# Fitting a minibinder to an oily, charged sheet

A protein surface that mixes oily and charged side chains asks two things of a binder. Covering the nonpolar groups is favorable, but it can also strip water from the charges beside them, which then need polar partners. The target here, an NTF2 fold immunity protein from the Chryseobacterium group, poses this problem on a set of strands where phenylalanines sit among lysines and glutamate.

Target sequence: MKIYLFFLLIVLSCNKKEEVSKYNYQNLSGQEKSQKAIEIAEEKFNEVYGKETMAKEQPLKAKKINDSVWFVSGTFNSKGFGGVAFGEVDVKNQRVIKYSHGE

The starting design is an 82-residue minibinder: SEEEEDEEELKKFNLEEIKKKVGSPTAVIMESVATGEDDDDDDGFYFYRRSLLKEASKHKDPKVRRFAALLLRKLIRKKARQ

Predicted structure:
């Protein structure tokens, strides 16, 4: 009897953790907005430049430009061997406004 | 010196007038470079700022073009000293 109850509770706990949070820009902290900007930009950069290229330019960093727009860039790891991906991210509307790869 | 002449010329521009003629990211970057308040030596941010100033140096308004060109030189000099 006790064993069946315990096993049931474990199964229920395992099923709870995949709930998708609704996006609520108004409630994001600055740090959460920064991380969100990185995530949005990374998806676009991987699509446009490829995961292999973007792996060489990790980590991505974000800097606030205004209330909803964040600058995101990769890390330059090779002197004289090209630039890094960078872009403008609208975190409020969850889209990349502009992107480029320097050099 | 060229740098001293550039800085004296920069003082003659009306920053608020210029900011109204360019987009928000460019306006923020122009003010940051002009005032020298951002000492971030991040290479990605340097390329971003350089890219925006190069674009603005081709603006339709000659005041914007000249102001952007001076700021571009200032940004490059600052990077070279790092």
């Amino acid at each position: 009897m006790k064993i069946y109850l315990f096993f049931l509770l474990i199964v229920l706990s395992c099923n709870k953790k995949e709930e998708v949070s609704k996006y609520n820009y108004q409630n994001l902290s600055g740090q959460e907005k920064s991380q969100k900007a990185i995530e949005i930009a990374e998806e676009k950069f991987n699509e446009v430049y490829g995961k292999e290229t973007m792996a060489k330019e990790q980590p991505l960093k974000a800097k606030k430009i205004n209330d909803s727009v964040w600058f995101v860039s990769g890390t330059f790891n090779s002197k004289g061997f090209g630039g890094v991906a960078f872009g403008e991210v609208d975190v409020k509307n969850q889209r990349v406004i502009k992107y480029s790869h320097g050099e | 010196s060229e740098e001293e002449e550039d800085e004296e010329e920069l003082k003659k521009f009306n920053l608020e007038e210029i900011k109204k003629k360019v987009g928000s990211p460019t306006a923020v970057i122009m003010e940051s470079v002009a005032t020298g308040e951002d000492d971030d030596d991040d290479d990605g941010f340097y390329f971003y700022r350089r890219s925006l100033l190069k674009e603005a140096s081709k603006h339709k308004d000659p005041k914007v073009r000249r102001f952007a060109a001076l700021l571009l030189r200032k940004l490059i000099r600052k990077k070279a000293r790092q």

Every structure and outcome here is a prediction, and none comes from measurement. Each variant is made from the running best and compared with it. At first that is the starting design, which has no reliably modelled position on the target.

## Pro25→Ile + Tyr48→Val

What happens with branched, oily side chains in the binder's helices 3 and 4? The variant ranks lower than the start. Isoleucine replaces a rigid proline and valine a large aromatic ring, but neither design docks convincingly, so contacts cannot explain the drop.

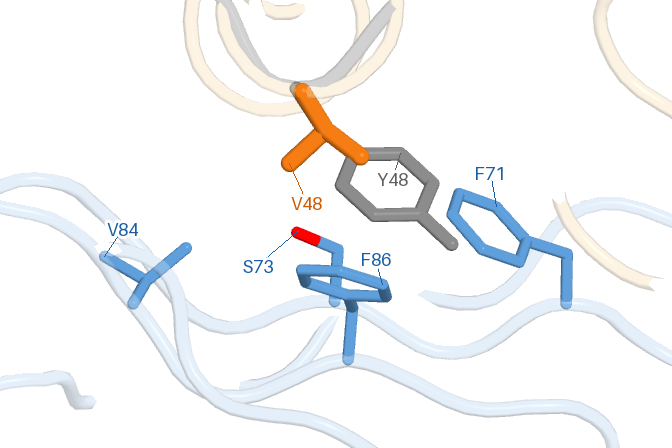
Tyr48→Val near target Phe71, Ser73, Val84 and Phe86, with the old binder laid onto the new pose, the old side chain gray, the new one orange and target residues blue. Only one of the repeated predictions is pictured each time, with dashes for its possible hydrogen bonds; the text follows the consensus of the predictions, so the two can differ.

## Tyr48→Glu

Does an acid suit this position in helix 4? Predicted affinity falls. Glutamate trades the ring's broad surface for a negative charge that is costly to bury. That may matter, although the binder's placement is still too uncertain to tell.

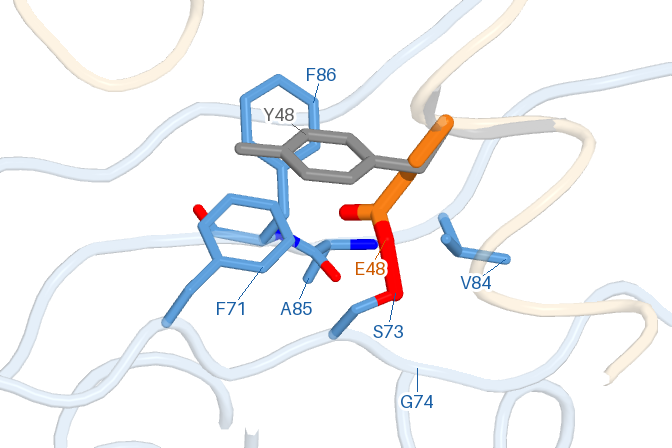
Tyr48→Glu near target Phe71, Ser73, Val84 and Phe86, with the old binder laid onto the new pose.

## Tyr48→His + Glu55→Asn

How does helix 4 fare with a smaller ring and one acid fewer? It scores below the start. No dependable binding arrangement emerges, and the effects of the two changes cannot be separated.

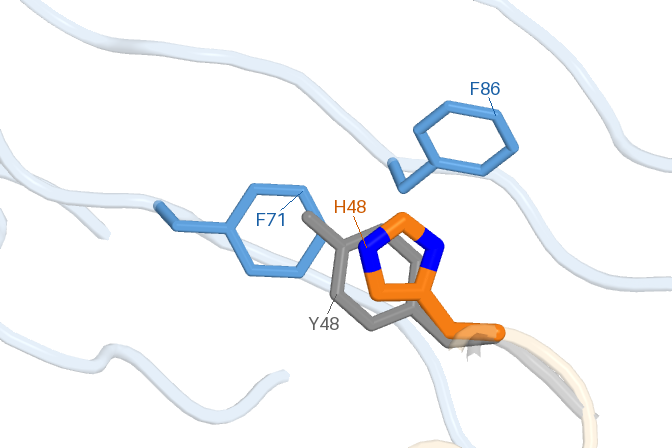
Tyr48→His beside target Phe71 and Phe86, with the old binder superimposed on the new pose.

## Pro25→Asn + Tyr48→His

What if the same histidine comes with a polar residue in helix 3? This pair is also expected to hurt, and the interface remains undefined. Every variant so far removes binder Tyr48, which hints that the tyrosine is worth having. The start remains the running best.

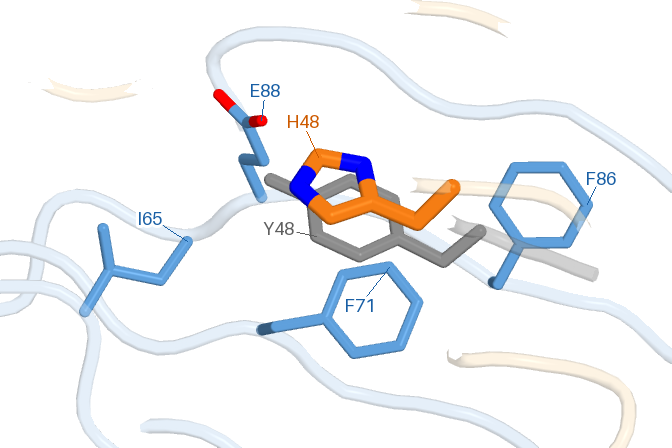
Tyr48→His among target Ile65, Phe71, Phe86 and Glu88.

## Ser51→Met + Ala68→Gly

What comes of a longer side chain in helix 4 and a shorter one in helix 5? Predicted binding is greatly improved, and this variant becomes the running best.

The binder now takes a well-defined position, with its Met51 lying against target Phe86 and Lys98. Unlike small, polar serine, methionine offers a flexible nonpolar chain that suits both an aromatic ring and the hydrocarbon stem of a lysine. Binder Gly68 makes no lasting contact with the target. Methionine is the more obvious explanation, but no variant tests either change alone.

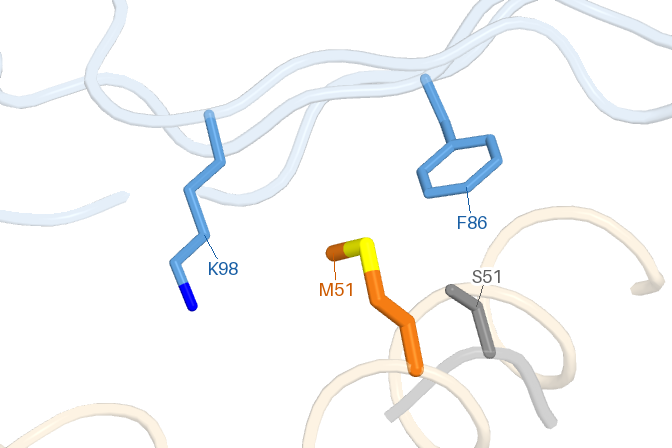
Ser51→Met beside target Phe86 and Lys98.

## Val28→Ala + Leu52→Ala

How does the binder respond when two oily side chains are trimmed? Predicted affinity falls sharply. In the running best, Val28 on helix 3 rests against target Ile65, while Leu52 on helix 4 just grazes target Glu88 and Lys98. With both shortened, the binder loses its defined position. They may supply nonpolar cover, support the binder's own fold, or both.

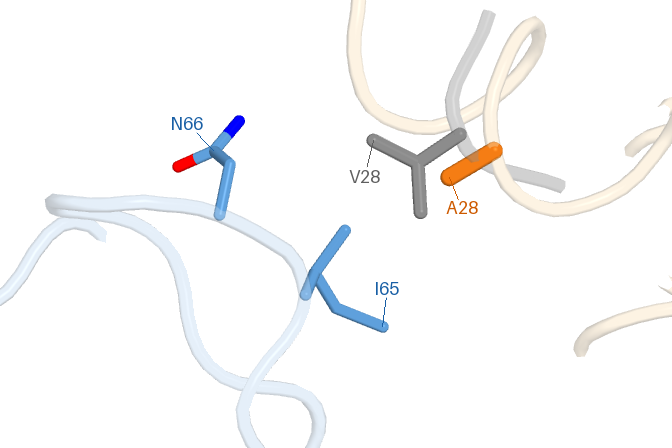
Val28→Ala near target Ile65 and Asn66.

## Ile29→Leu

Does it matter where a side chain branches? Here it does, as the variant ranks far lower. Neither isomer at this helix 3 position keeps contact with the target, and a new contact appears elsewhere, between binder Asp43 and target Phe76. The contacts do not explain the loss; altered packing inside the binder is one possibility.

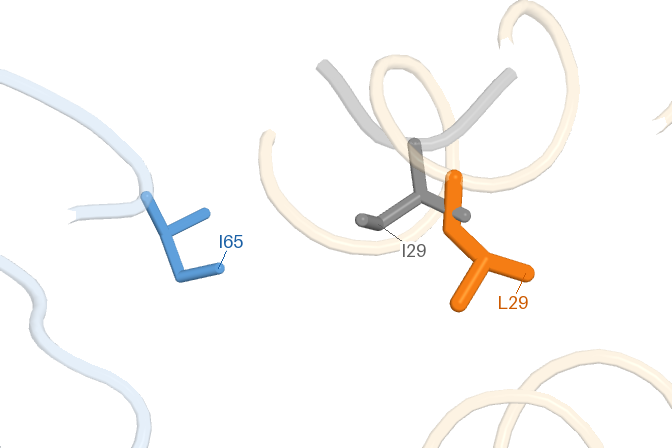
Ile29→Leu, shown with target Ile65.

## Val28→Leu

What does one more carbon do at binder position 28? Predicted binding is reduced. Leucine meets target Ile65 just as valine does, and binder Arg50 even gains a salt bridge to target Glu103. Nothing in those contacts accounts for the decline, though compact valine may simply fit the space better.

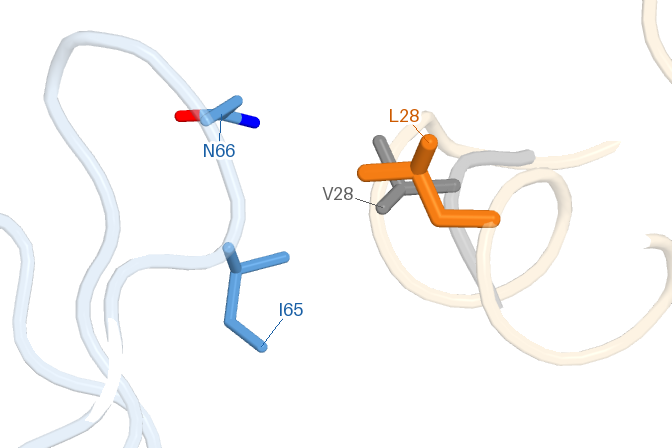
Val28→Leu beside target Ile65 and Asn66.

## Gly44→Asp + Phe45→Tyr

How do an added acid and hydroxyl fare early in helix 4? Together they score below the running best.

Binder Gly44 only skims target Phe71, Ser73, Val84 and Phe86. Aspartate sits against Phe71 and Ser73 and forms a salt bridge with target Lys61. Binder Tyr45 keeps phenylalanine's contacts with target Lys63 and Phe71 and adds Ile65. However, binder Asp42 loses its own bridge to Lys61, and binder Tyr48 loses touch with Ile65. The apparent gains are thus partly exchanges of partners, perhaps at the cost of bringing polar groups onto an oily surface.

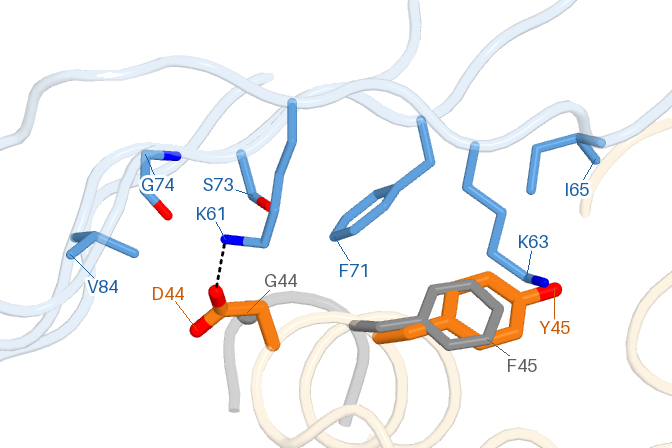
Gly44→Asp + Phe45→Tyr with target Lys61, Lys63, Ile65, Phe71 and Ser73.

## Tyr48→Phe + Glu55→Asp

What follows from two conservative swaps in helix 4? Predicted affinity drops steeply. Before the change, binder Tyr48 lies across target Ile65, Phe71, Phe86 and Glu88 and hydrogen-bonds to that glutamate, while binder Glu55 pairs with target Lys98. Afterward the binder cannot be placed reliably. Phenylalanine lacks the hydroxyl for that hydrogen bond, a plausible cause, although the shorter acid could contribute.

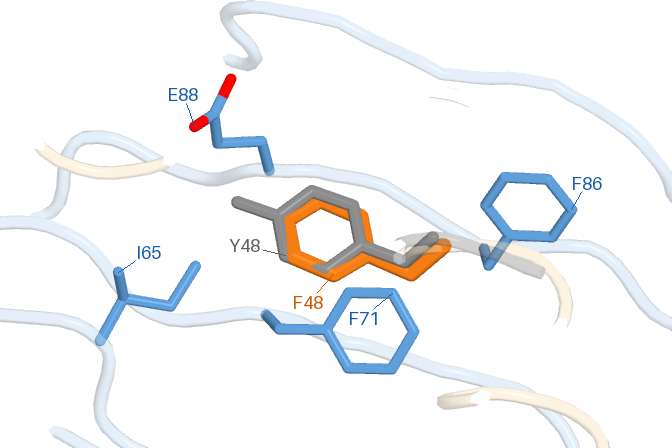
Tyr48→Phe among target Ile65, Phe71, Phe86 and Glu88.

## Asp38→Asn + Met51→Lys

Is a shift toward positive charge useful? This one is expected to hurt badly. Asp38, in a binder loop, only brushes target Lys63, whereas binder Met51 covers target Phe86 and Lys98. With both replaced, the docking becomes uncertain. A lysine at 51 would put like charges side by side, which seems the likelier problem, but the loop change is not ruled out.

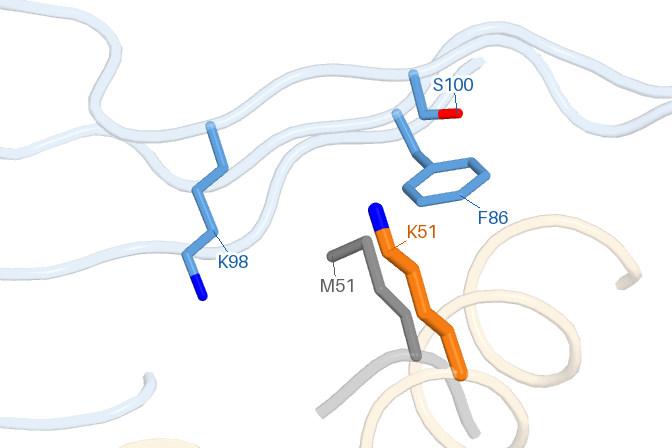
Met51→Lys near target Phe86, Lys98 and Ser100.

## Gly44→Ala

What is a single methyl group worth at binder position 44? Predicted affinity rises, and alanine joins the running best. Like glycine, it makes only glancing contact with target Phe71, Ser73, Val84 and Phe86. Nearby, target Ile65 trades its contact with binder Tyr48 for one with binder Phe45. With so little new contact, the benefit may come from alanine's stronger preference for a helix.

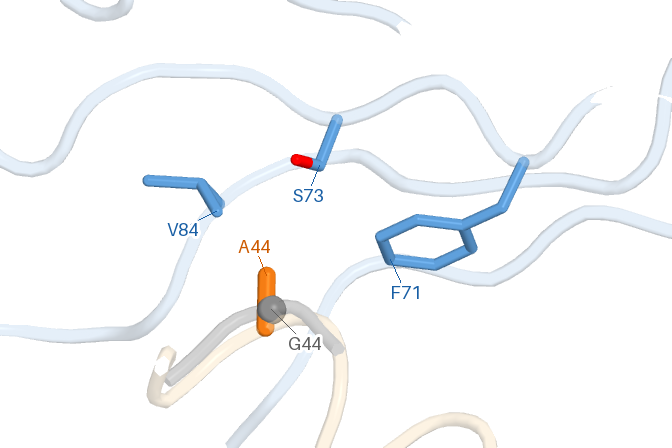
Gly44→Ala facing target Phe71, Ser73 and Val84.

## Pro25→Ala + Tyr46→Phe

What happens when helix 3 gives up a proline and helix 4 a hydroxyl? The variant ranks higher, and both changes carry forward.

Binder Pro25 touches target Val69 and Glu88, and alanine keeps only Glu88. Neither ring at binder position 46 engages the target steadily, while binder Asp40 gains a contact with target Lys63. Alanine may let helix 3 settle differently, or phenylalanine may suit the binder's interior, but the credit cannot be divided.

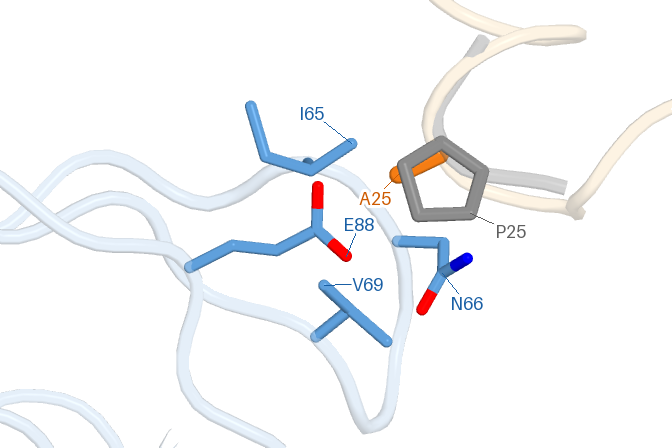
Pro25→Ala near target Ile65, Asn66, Val69 and Glu88.

## Ala44→Ile + Phe45→Arg

Can the early part of helix 4 take more bulk and a positive charge? Predicted binding is greatly reduced. Binder Ala44 sits lightly over the sheet, and binder Phe45 nestles against target Lys63, Ile65 and Phe71; the variant has no settled placement. Isoleucine may crowd the surface, and arginine would replace an oily ring with a charge next to a target lysine. Either could be responsible.

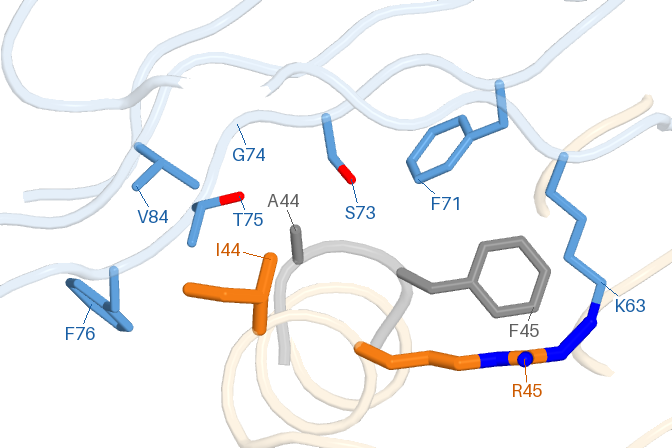
Ala44→Ile + Phe45→Arg with target Lys63, Phe71, Ser73, Phe76 and Val84.

## Phe47→Gln

How does a polar amide compare with an aromatic ring at binder position 47? Glutamine scores above phenylalanine and enters the running best. Both lean on target Phe86 from helix 4, so the contacts leave the gain unexplained. Perhaps this spot is partly exposed, letting glutamine touch the ring while its amide stays in water.

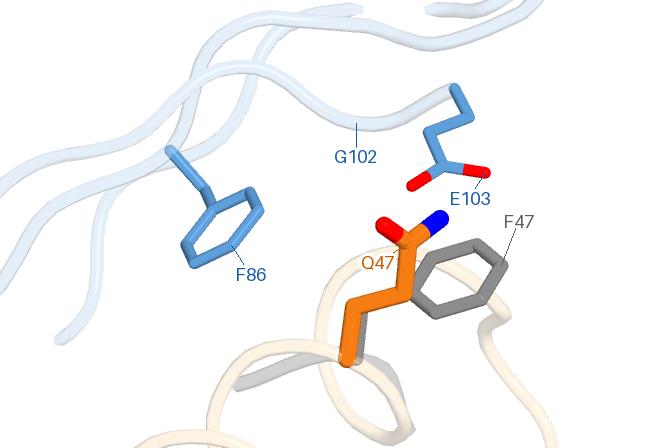
Phe47→Gln beside target Phe86, Gly102 and Glu103.

## Glu55→Asp

Does the length of this helix 4 acid matter? Predicted binding is essentially unchanged, and the running best keeps glutamate. Either acid forms the salt bridge to target Lys98, whose flexible chain can presumably adjust. This suggests that Tyr48→Phe drives the earlier loss from Tyr48→Phe + Glu55→Asp, although the surrounding design now differs.

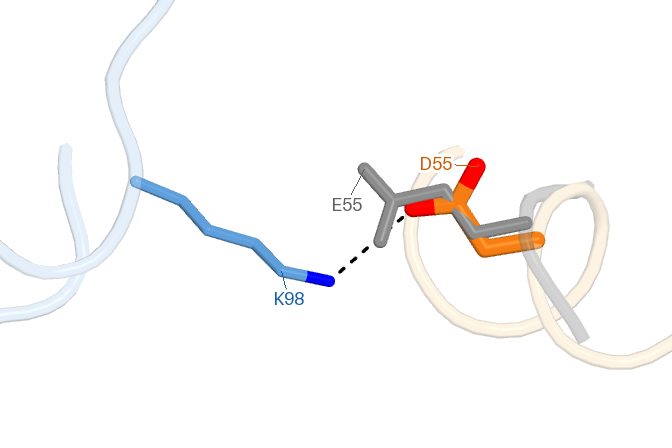
Glu55→Asp opposite target Lys98.

## What this target wants from a binder

The overall best design carries Pro25→Ala + Gly44→Ala + Tyr46→Phe + Phe47→Gln + Ser51→Met + Ala68→Gly. It ranks far higher than the start and has a confidently predicted interface.

Its sequence: SEEEEDEEELKKFNLEEIKKKVGSATAVIMESVATGEDDDDDDAFFQYRRMLLKEASKHKDPKVRRFGALLLRKLIRKKARQ

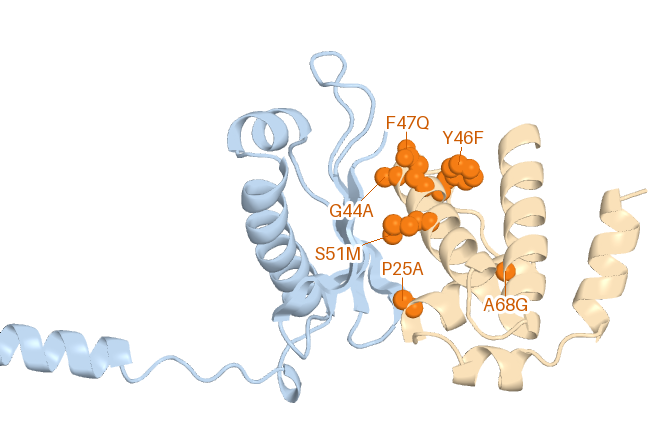
The whole final complex, with the target pale blue, the binder pale orange and the side chains that differ from the start shown as orange spheres.

The predictions favor a largely nonpolar helix face laid across the target's Phe71 and Phe86. On binder helix 4, that means phenylalanine at 45 against target Lys63, Ile65 and Phe71; tyrosine at 48, covering both rings and hydrogen-bonding to target Glu88; and a flexible, uncharged methionine at 51 against target Phe86 and Lys98. Small alanine is preferred at 44, and glutamine is preferred to a ring at 47.

Around this center, the modelled binder answers lysines with acids: its Asp40 pairs with target Lys63, its Asp42 with target Lys61, and either acid at 55 with target Lys98, which binder Leu52 also touches. From helix 3, Ser24 hydrogen-bonds to target Asn66, Ala25 meets target Glu88, and compact Val28 rests on target Ile65.

The predictions disfavor leucine at binder positions 28 and 29, even though 29 has no steady contact with the target. On the less certain evidence of paired changes, they also argue against losing the Tyr48 hydroxyl, trimming 28 and 52 together, putting bulk or charge at 44, and placing positive charge at 45 or 51, beside the target's lysines.